# Edits to a minibinder against a Solanoideae diphosphoinositol-polyphosphate diphosphatase

The target is diphosphoinositol-polyphosphate diphosphatase from Solanoideae.

Target sequence: MDLKEEGNDDLSILLNFSSVENNYIYRSGFPHPSNFAFLKSLNLRSIICLCPEPYPEEHMEFLRINNINLYQFGLDGTKDPSTMSSRSEIIMSALRVIIDERNYPVLLHCNRGKHRTGCVVGCLRKLQNWCLDAVVEEYKHFAGAKWRENDIKFLEGFDVQILFEYFSYL

Starting binder sequence: MTEREKRKRRLKAVFKQIAEHILENESPSPDAAAFLRRVAAHSQEIPIDEVFAFFLEEPDLFFPALPFLFDFFERERQ

Predicted structure:
Amino acid sequence: MDLKEEGNDDLSILLNFSSVENNYIYRSGFPHPSNFAFLKSLNLRSIICLCPEPYPEEHMEFLRINNINLYQFGLDGTKDPSTMSSRSEIIMSALRVIIDERNYPVLLHCNRGKHRTGCVVGCLRKLQNWCLDAVVEEYKHFAGAKWRENDIKFLEGFDVQILFEYFSYL
Amino acid sequence: MTEREKRKRRLKAVFKQIAEHILENESPSPDAAAFLRRVAAHSQEIPIDEVFAFFLEEPDLFFPALPFLFDFFERERQ
């Protein structure tokens, strides 16, 4: 038996990976170099990184070679989880990219694919008119035992009225 | 005219574009379509809050409007 054929499933799948919208929007934790073959298989046009740290040079080279656009939000010293305006700005920036079909296929990720990723996806679901129970259930599914009450509270309070205030202040 | 007033006028012009887009590409109910025709024809005369109140009741029509609103907001932030 050829171990190489059974070892061809060595393609390392991204941490906490799933489809958000079939073949157009994906979610995950932080990609590592062992995931690059899997990332390439997704034929991504764009990646949204919600991590505060810049991508390592190896990741930037991978993106350049594969012509993947990087949108990085969360590079900010004011990442207090209790501040609604800072989180809201990150959410708005990510949503702008996600709803624009020119960015597809797009991968949305944070460190573990749970909290920041889960909040952005949850807000998207509310914009898609999902009921709150379904939004919270999806969030908890990916956060697992690490779900946070603050994230649930944020999702409960997010609605289109926040967007109206955001758009009106200019 | 203040910069704030100028921005409001630009936002109302975006509402006209949104209304025209929805009327062409979506299937609004007769009442929703009537409102959107008013926005398309008279956007500068309709309060911003009235347009947003309409979208609160029309989530299926609000989602297609979002790309226009985010593009507007990005331009205004520069």

Every structure and binding outcome here comes from computation, and none has been measured.

## Step 1: F62L

F62L likely leaves the binder neither tighter nor looser than the starting design. F62, on the binder's fourth helix, rests against target residues V160, L163 and F164. Leucine keeps V160 and F164 but lets go of L163, which the binder's F70 picks up. A smaller hydrophobic side chain seems adequate here, perhaps because F70 compensates. The starting design remains the current lead.

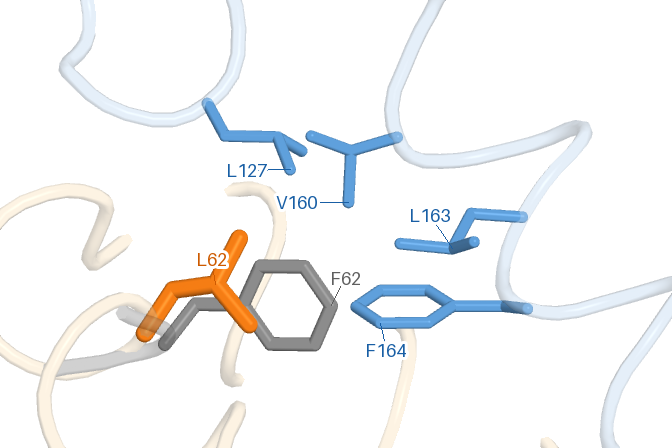
F62L beside target residues L127, V160, L163 and F164, with the old side chain in gray, the new one in orange and the target's residues in blue. Only one of the repeated predictions is pictured each time, with dashes for its possible hydrogen bonds; only those that persist from model to model count as bonds in the text.

## Step 2: R7W

Judged against the current lead, R7W confers diminished predicted binding. R7 reaches from the binder's first helix to the target's terminal L170, lying against it and hydrogen bonding to its backbone. With tryptophan, the binder cannot be placed reliably, so there are no new contacts to read. A bulky, rigid ring may be a poor substitute for a flexible hydrogen-bond donor at this chain end. R7 stays.

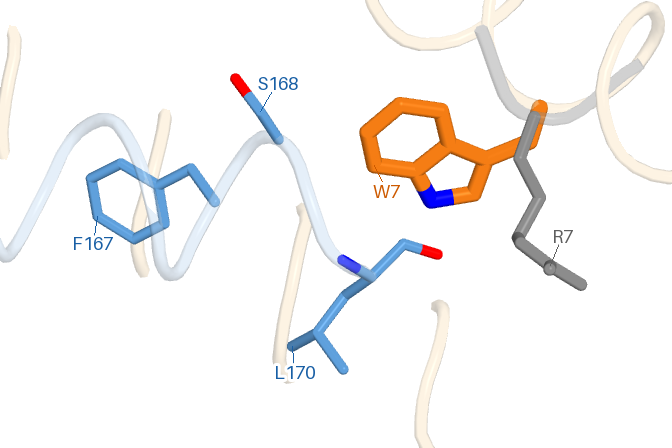
R7W with target residues F167, S168 and L170.

## Step 3: F73A

When F73A is applied, binding to the target should strengthen greatly. F73, on binder helix 4, faces the target's Y166, F167 and L170, and alanine still touches the same residues. Nearby, the binder's F70 gains target Y166, while its L56 loses target V160.

Since removing the whole ring costs position 73 none of its partners, I suspect the phenylalanine crowds this spot and a methyl group lets the helix settle against the target's aromatic side chains. The F73A variant becomes the current lead.

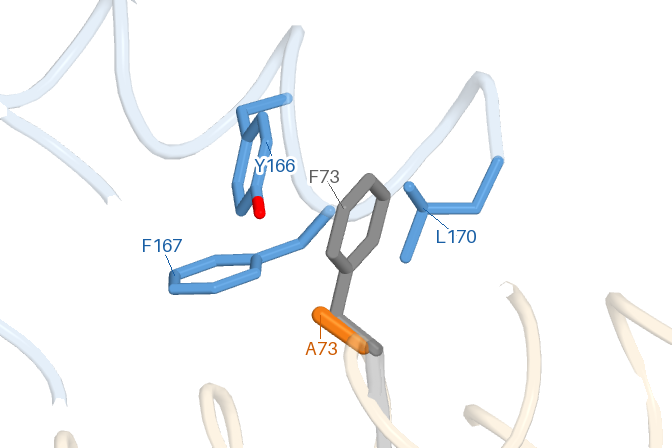
F73A facing target residues Y166, F167 and L170.

## Step 4: A73M

A73M likely makes for a far looser binder than the current lead. Methionine meets target Y166, F167 and L170 just as alanine does, but the binder's F70 loses target Y166 and its E76 loses target L170. Those losses on either side suggest that a longer side chain, even a flexible one, props the helix away from the surface. A73 is retained.

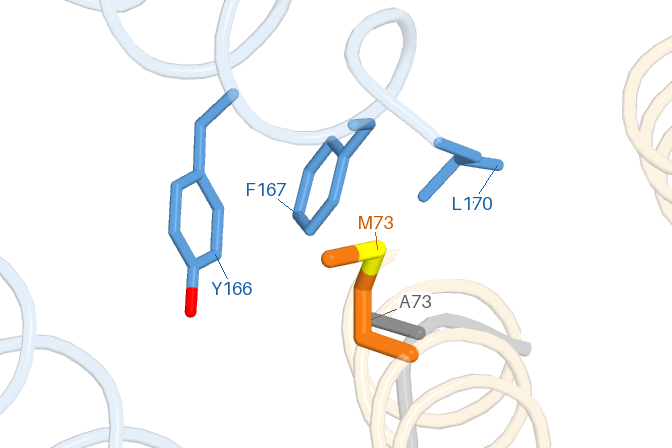
A73M with target residues Y166, F167 and L170.

## Step 5: F70R

Against the current lead, F70R sharply diminishes predicted binding. F70, on binder helix 4, spreads across a helical patch of the target made of M92, R96, I99, Y166 and F167. The arginine variant yields no trustworthy model of the complex. The probable trouble is that a broad nonpolar ring gives way to a positive charge, in mostly hydrophobic surroundings and beside the target's own R96. The edit is dropped.

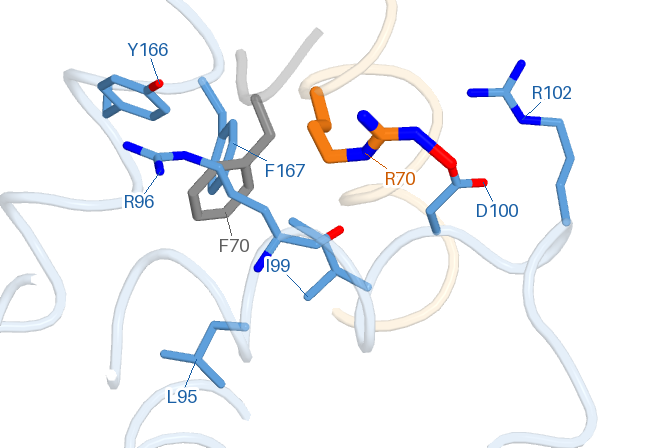
F70R among target residues including L95, R96, I99, Y166 and F167.

## Step 6: R77L

With R77L, the hold on the target should strengthen. R77, near the end of binder helix 4, only grazes target Y166, whereas leucine settles against target L170. Elsewhere the binder's F55 gains target F164, and its R7 gives up the hydrogen bond to the target's L170 backbone.

Pairing leucine with leucine plausibly buries more nonpolar surface at the target's terminus. The result also suggests that losing the R7 hydrogen bond is not enough to explain step 2. R77L joins F73A in the current lead.

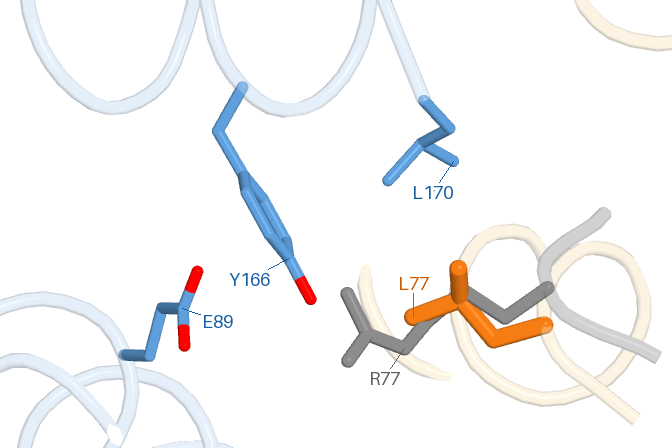
R77L with target residues E89, Y166 and L170.

## Step 7: L56R

L56R likely makes the binder tighter than the current lead. L56, on binder helix 3, touches only target F164 at this point. Arginine preserves that contact and adds a salt bridge to target D159 and a hydrogen bond to target Q161. It appears to suit a site where a nonpolar surface meets polar residues, with an aliphatic stem for the ring and a charged tip for the acid and amide. L56R is carried forward with F73A+R77L.

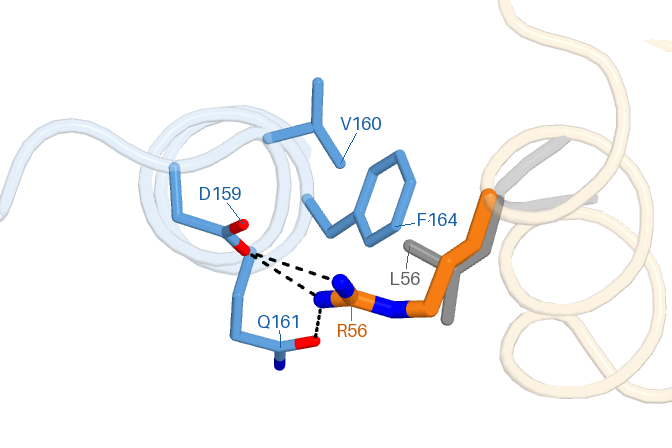
L56R beside target residues D159, V160, Q161 and F164.

## Step 8: L66Y

Judged against the current lead, L66Y confers much poorer computed binding. L66, on binder helix 4, sits among the target's I99, L127 and F167, a wholly hydrophobic group. No dependable binding arrangement emerges for tyrosine. My reading is that its ring is too large for the space and that its hydroxyl would be buried without a partner. L66 stays.

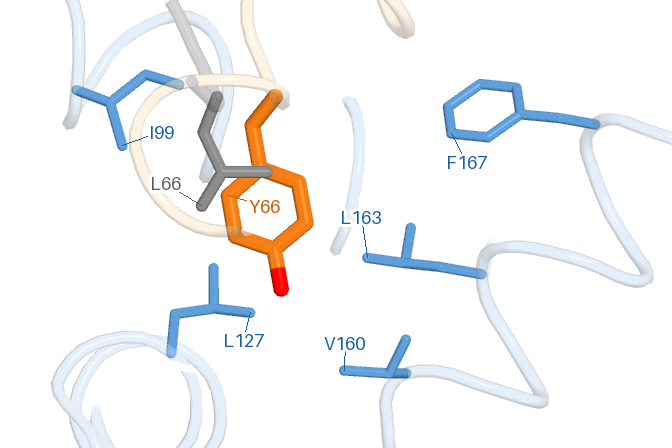
L66Y among target residues I99, L127, V160, L163 and F167.

## Step 9: R56A

When R56A is applied, binding should persist essentially unchanged. Alanine on binder helix 3 still touches target F164, but the salt bridge to target D159 and the hydrogen bond to target Q161 are gone.

That tempers the obvious reading of step 7. If these polar contacts can go at no clear cost, the earlier gain may owe as much to removing leucine as to adding arginine. Exposed salt bridges often contribute little, because water competes for both partners. The current lead keeps R56.

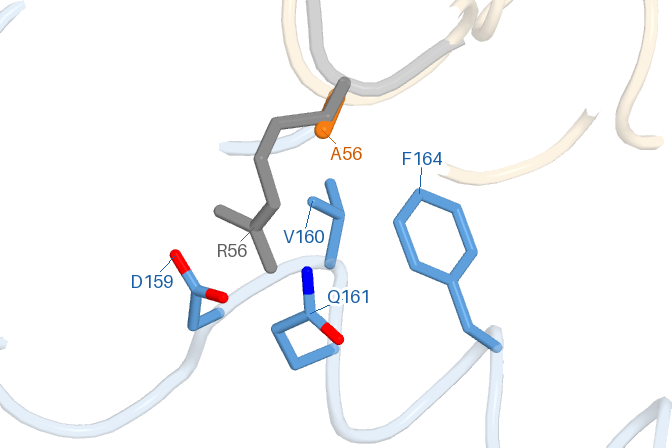
R56A with target residues D159, V160, Q161 and F164.

## Step 10: A73L

A73L likely makes the binder far looser than the current lead. Leucine reaches the same target residues as alanine, Y166, F167 and L170, while the binder's adjacent F72 loses its contact with L170. As with methionine, hydrophobic character is apparently no help when the side chain takes up too much room between the helices. Alanine is kept.

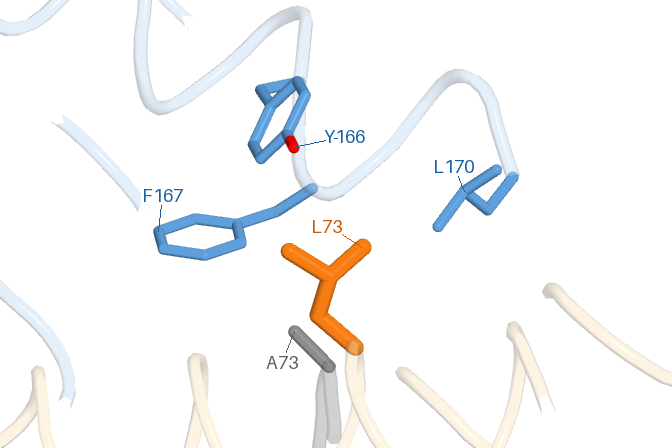
A73L facing target residues Y166, F167 and L170.

## Step 11: A73Y

Compared with the current lead, A73Y confers diminished predicted binding. Tyrosine also meets target Y166, F167 and L170, and this time it is the binder's L77 that parts from L170. The penalty is milder than for methionine or leucine although tyrosine is larger, a difference the contacts do not explain. Size alone therefore does not set the order, but alanine outranks every larger residue tried here, and it stays.

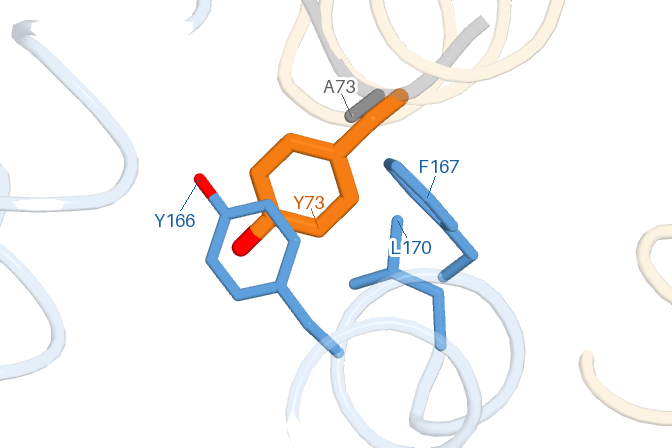
A73Y beside target residues Y166, F167 and L170.

## Step 12: R56V

With R56V, binding to the target should weaken. Valine keeps target F164 and forfeits the polar links to target D159 and Q161, and the binder's L66 also slips off target F167. Alanine loses the same polar links without harm, so their absence is unlikely to be the whole cause. Valine's branching next to the backbone is unfavorable in a helix, and both it and leucine may fit this site awkwardly. R56 remains in the current lead.

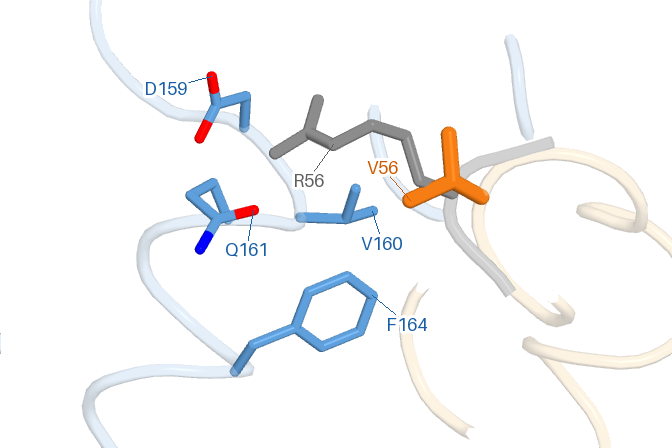
R56V with target residues D159, V160, Q161 and F164.

## Step 13: D71E

D71E likely makes the binder neither tighter nor looser than the current lead. D71, on binder helix 4, just brushes target R102, and glutamate forms no lasting contact with the target despite its extra reach. The position seems too peripheral for the length of the acid to matter. The edit is not carried forward.

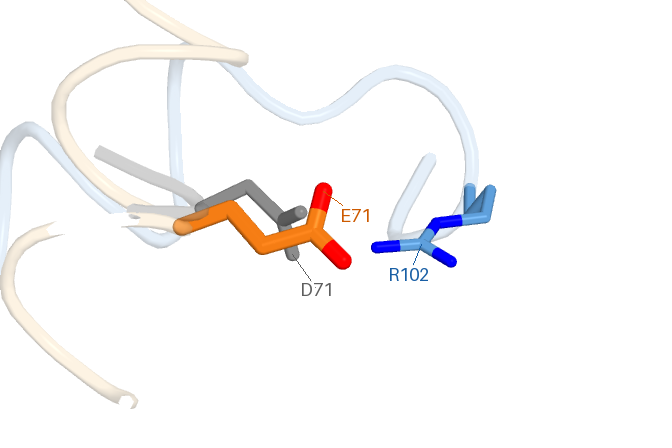
D71E with target residue R102.

## Step 14: E74D

Judged against the current lead, E74D confers no appreciable change in predicted binding. E74, on binder helix 4, forms a salt bridge with target R96. Aspartate maintains the bridge and also lies against that arginine, whose long, flexible side chain can presumably adapt to either acid. Because both variants are charged, this step does not show how much the bridge itself is worth. E74 stays.

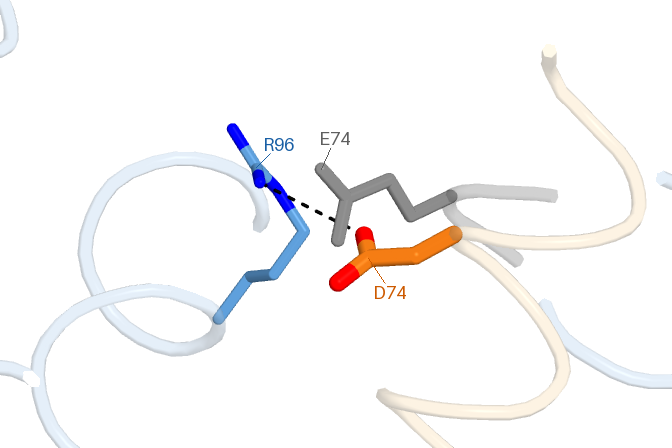
E74D beside target residue R96.

## Step 15: F52I

When F52I is applied, the hold on the target should weaken greatly. F52, on binder helix 3, lies against target F164. Isoleucine touches both F164 and target Q161, but contacts shift throughout the interface. The binder's R7 regains its hydrogen bond to target L170, its F15 reaches target F164 and its F62 reaches target L127. Meanwhile binder residues R56, L66 and A73 lose target F164, F167 and Y166, respectively.

I infer that the pairing of aromatic rings helps set the binder's position, and that a branched aliphatic side chain seats it less well despite the new contacts. F52 is retained.

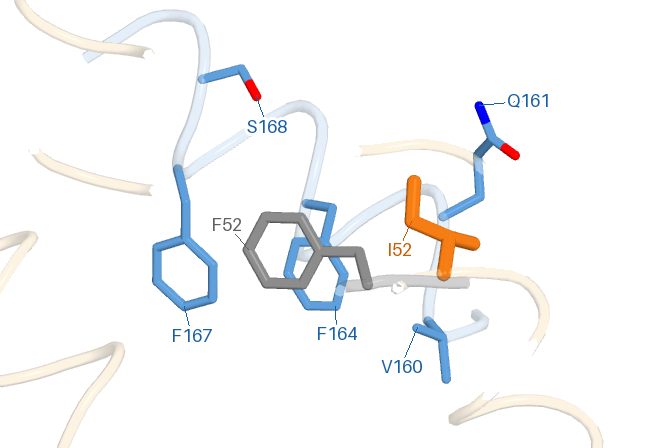
F52I with target residues V160, Q161, F164, F167 and S168.

## Step 16: L66G

L66G likely makes a far looser binder than the current lead. Glycine removes the side chain that fills the space between target I99, L127 and F167, and the modelling finds no convincing placement for the variant. It probably leaves a cavity and destabilizes binder helix 4 as well. Together with L66Y, this points to a site that needs a nonpolar side chain of about leucine's size. The edit is dropped.

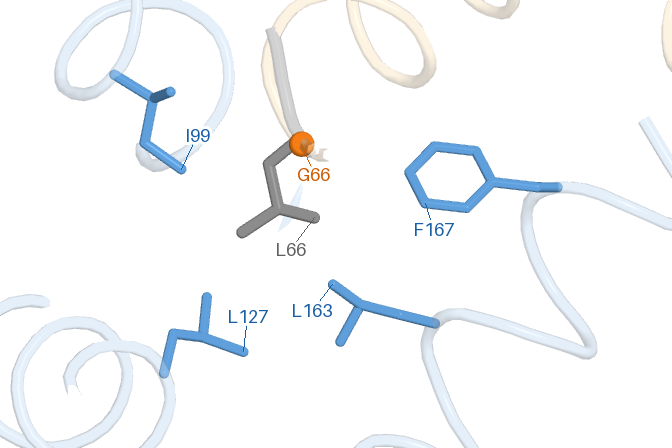
L66G, laid onto the earlier design's pose, with target residues I99, L127, L163 and F167.

## The best-ranked design

The best design carries L56R+F73A+R77L. It is predicted to bind far better than the starting design, and its interface is modelled with confidence.

Final binder sequence: MTEREKRKRRLKAVFKQIAEHILENESPSPDAAAFLRRVAAHSQEIPIDEVFAFFREEPDLFFPALPFLFDFAERELQ

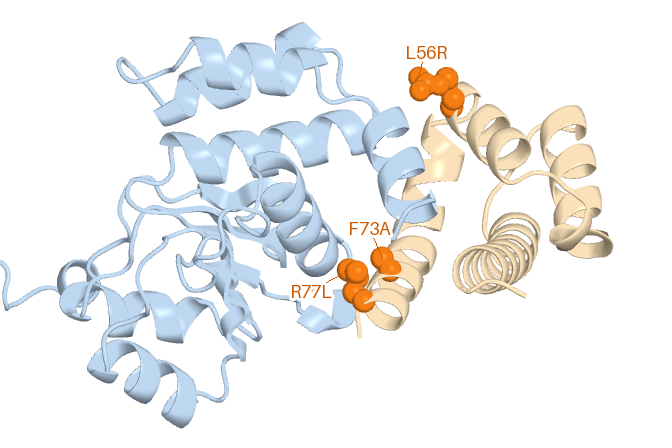
The whole final complex, with the target in pale blue, the binder in pale orange and the side chains changed by L56R+F73A+R77L as orange spheres.

## What this target wants from a binder

The predictions favor a mostly hydrophobic helical face laid across the target's I99, L127, F164, Y166 and F167. On binder helix 4, that means a broad nonpolar ring at 70, a medium aliphatic side chain at 66 and, just as much, a small one at 73, where alanine gives the largest predicted gain. Binder position 62 accepts phenylalanine or leucine. The binder's P59, F63, P67 and L69 also line the modelled interface, but their preferences are untested.

On binder helix 3, the predictions favor phenylalanine at 52 against target F164, and arginine or alanine at 56. Toward the binder's end, they prefer leucine to arginine at 77, beside target L170, and accept either acid at binder positions 71 and 74.

The changes they disfavor in the binder are bulk at 73, arginine at 70, tyrosine or glycine at 66, isoleucine at 52, branched hydrophobic residues at 56 and tryptophan at 7. Overall, predicted binding appears to depend more on how well each side chain fits the hydrophobic surface than on polar contacts added around its edge.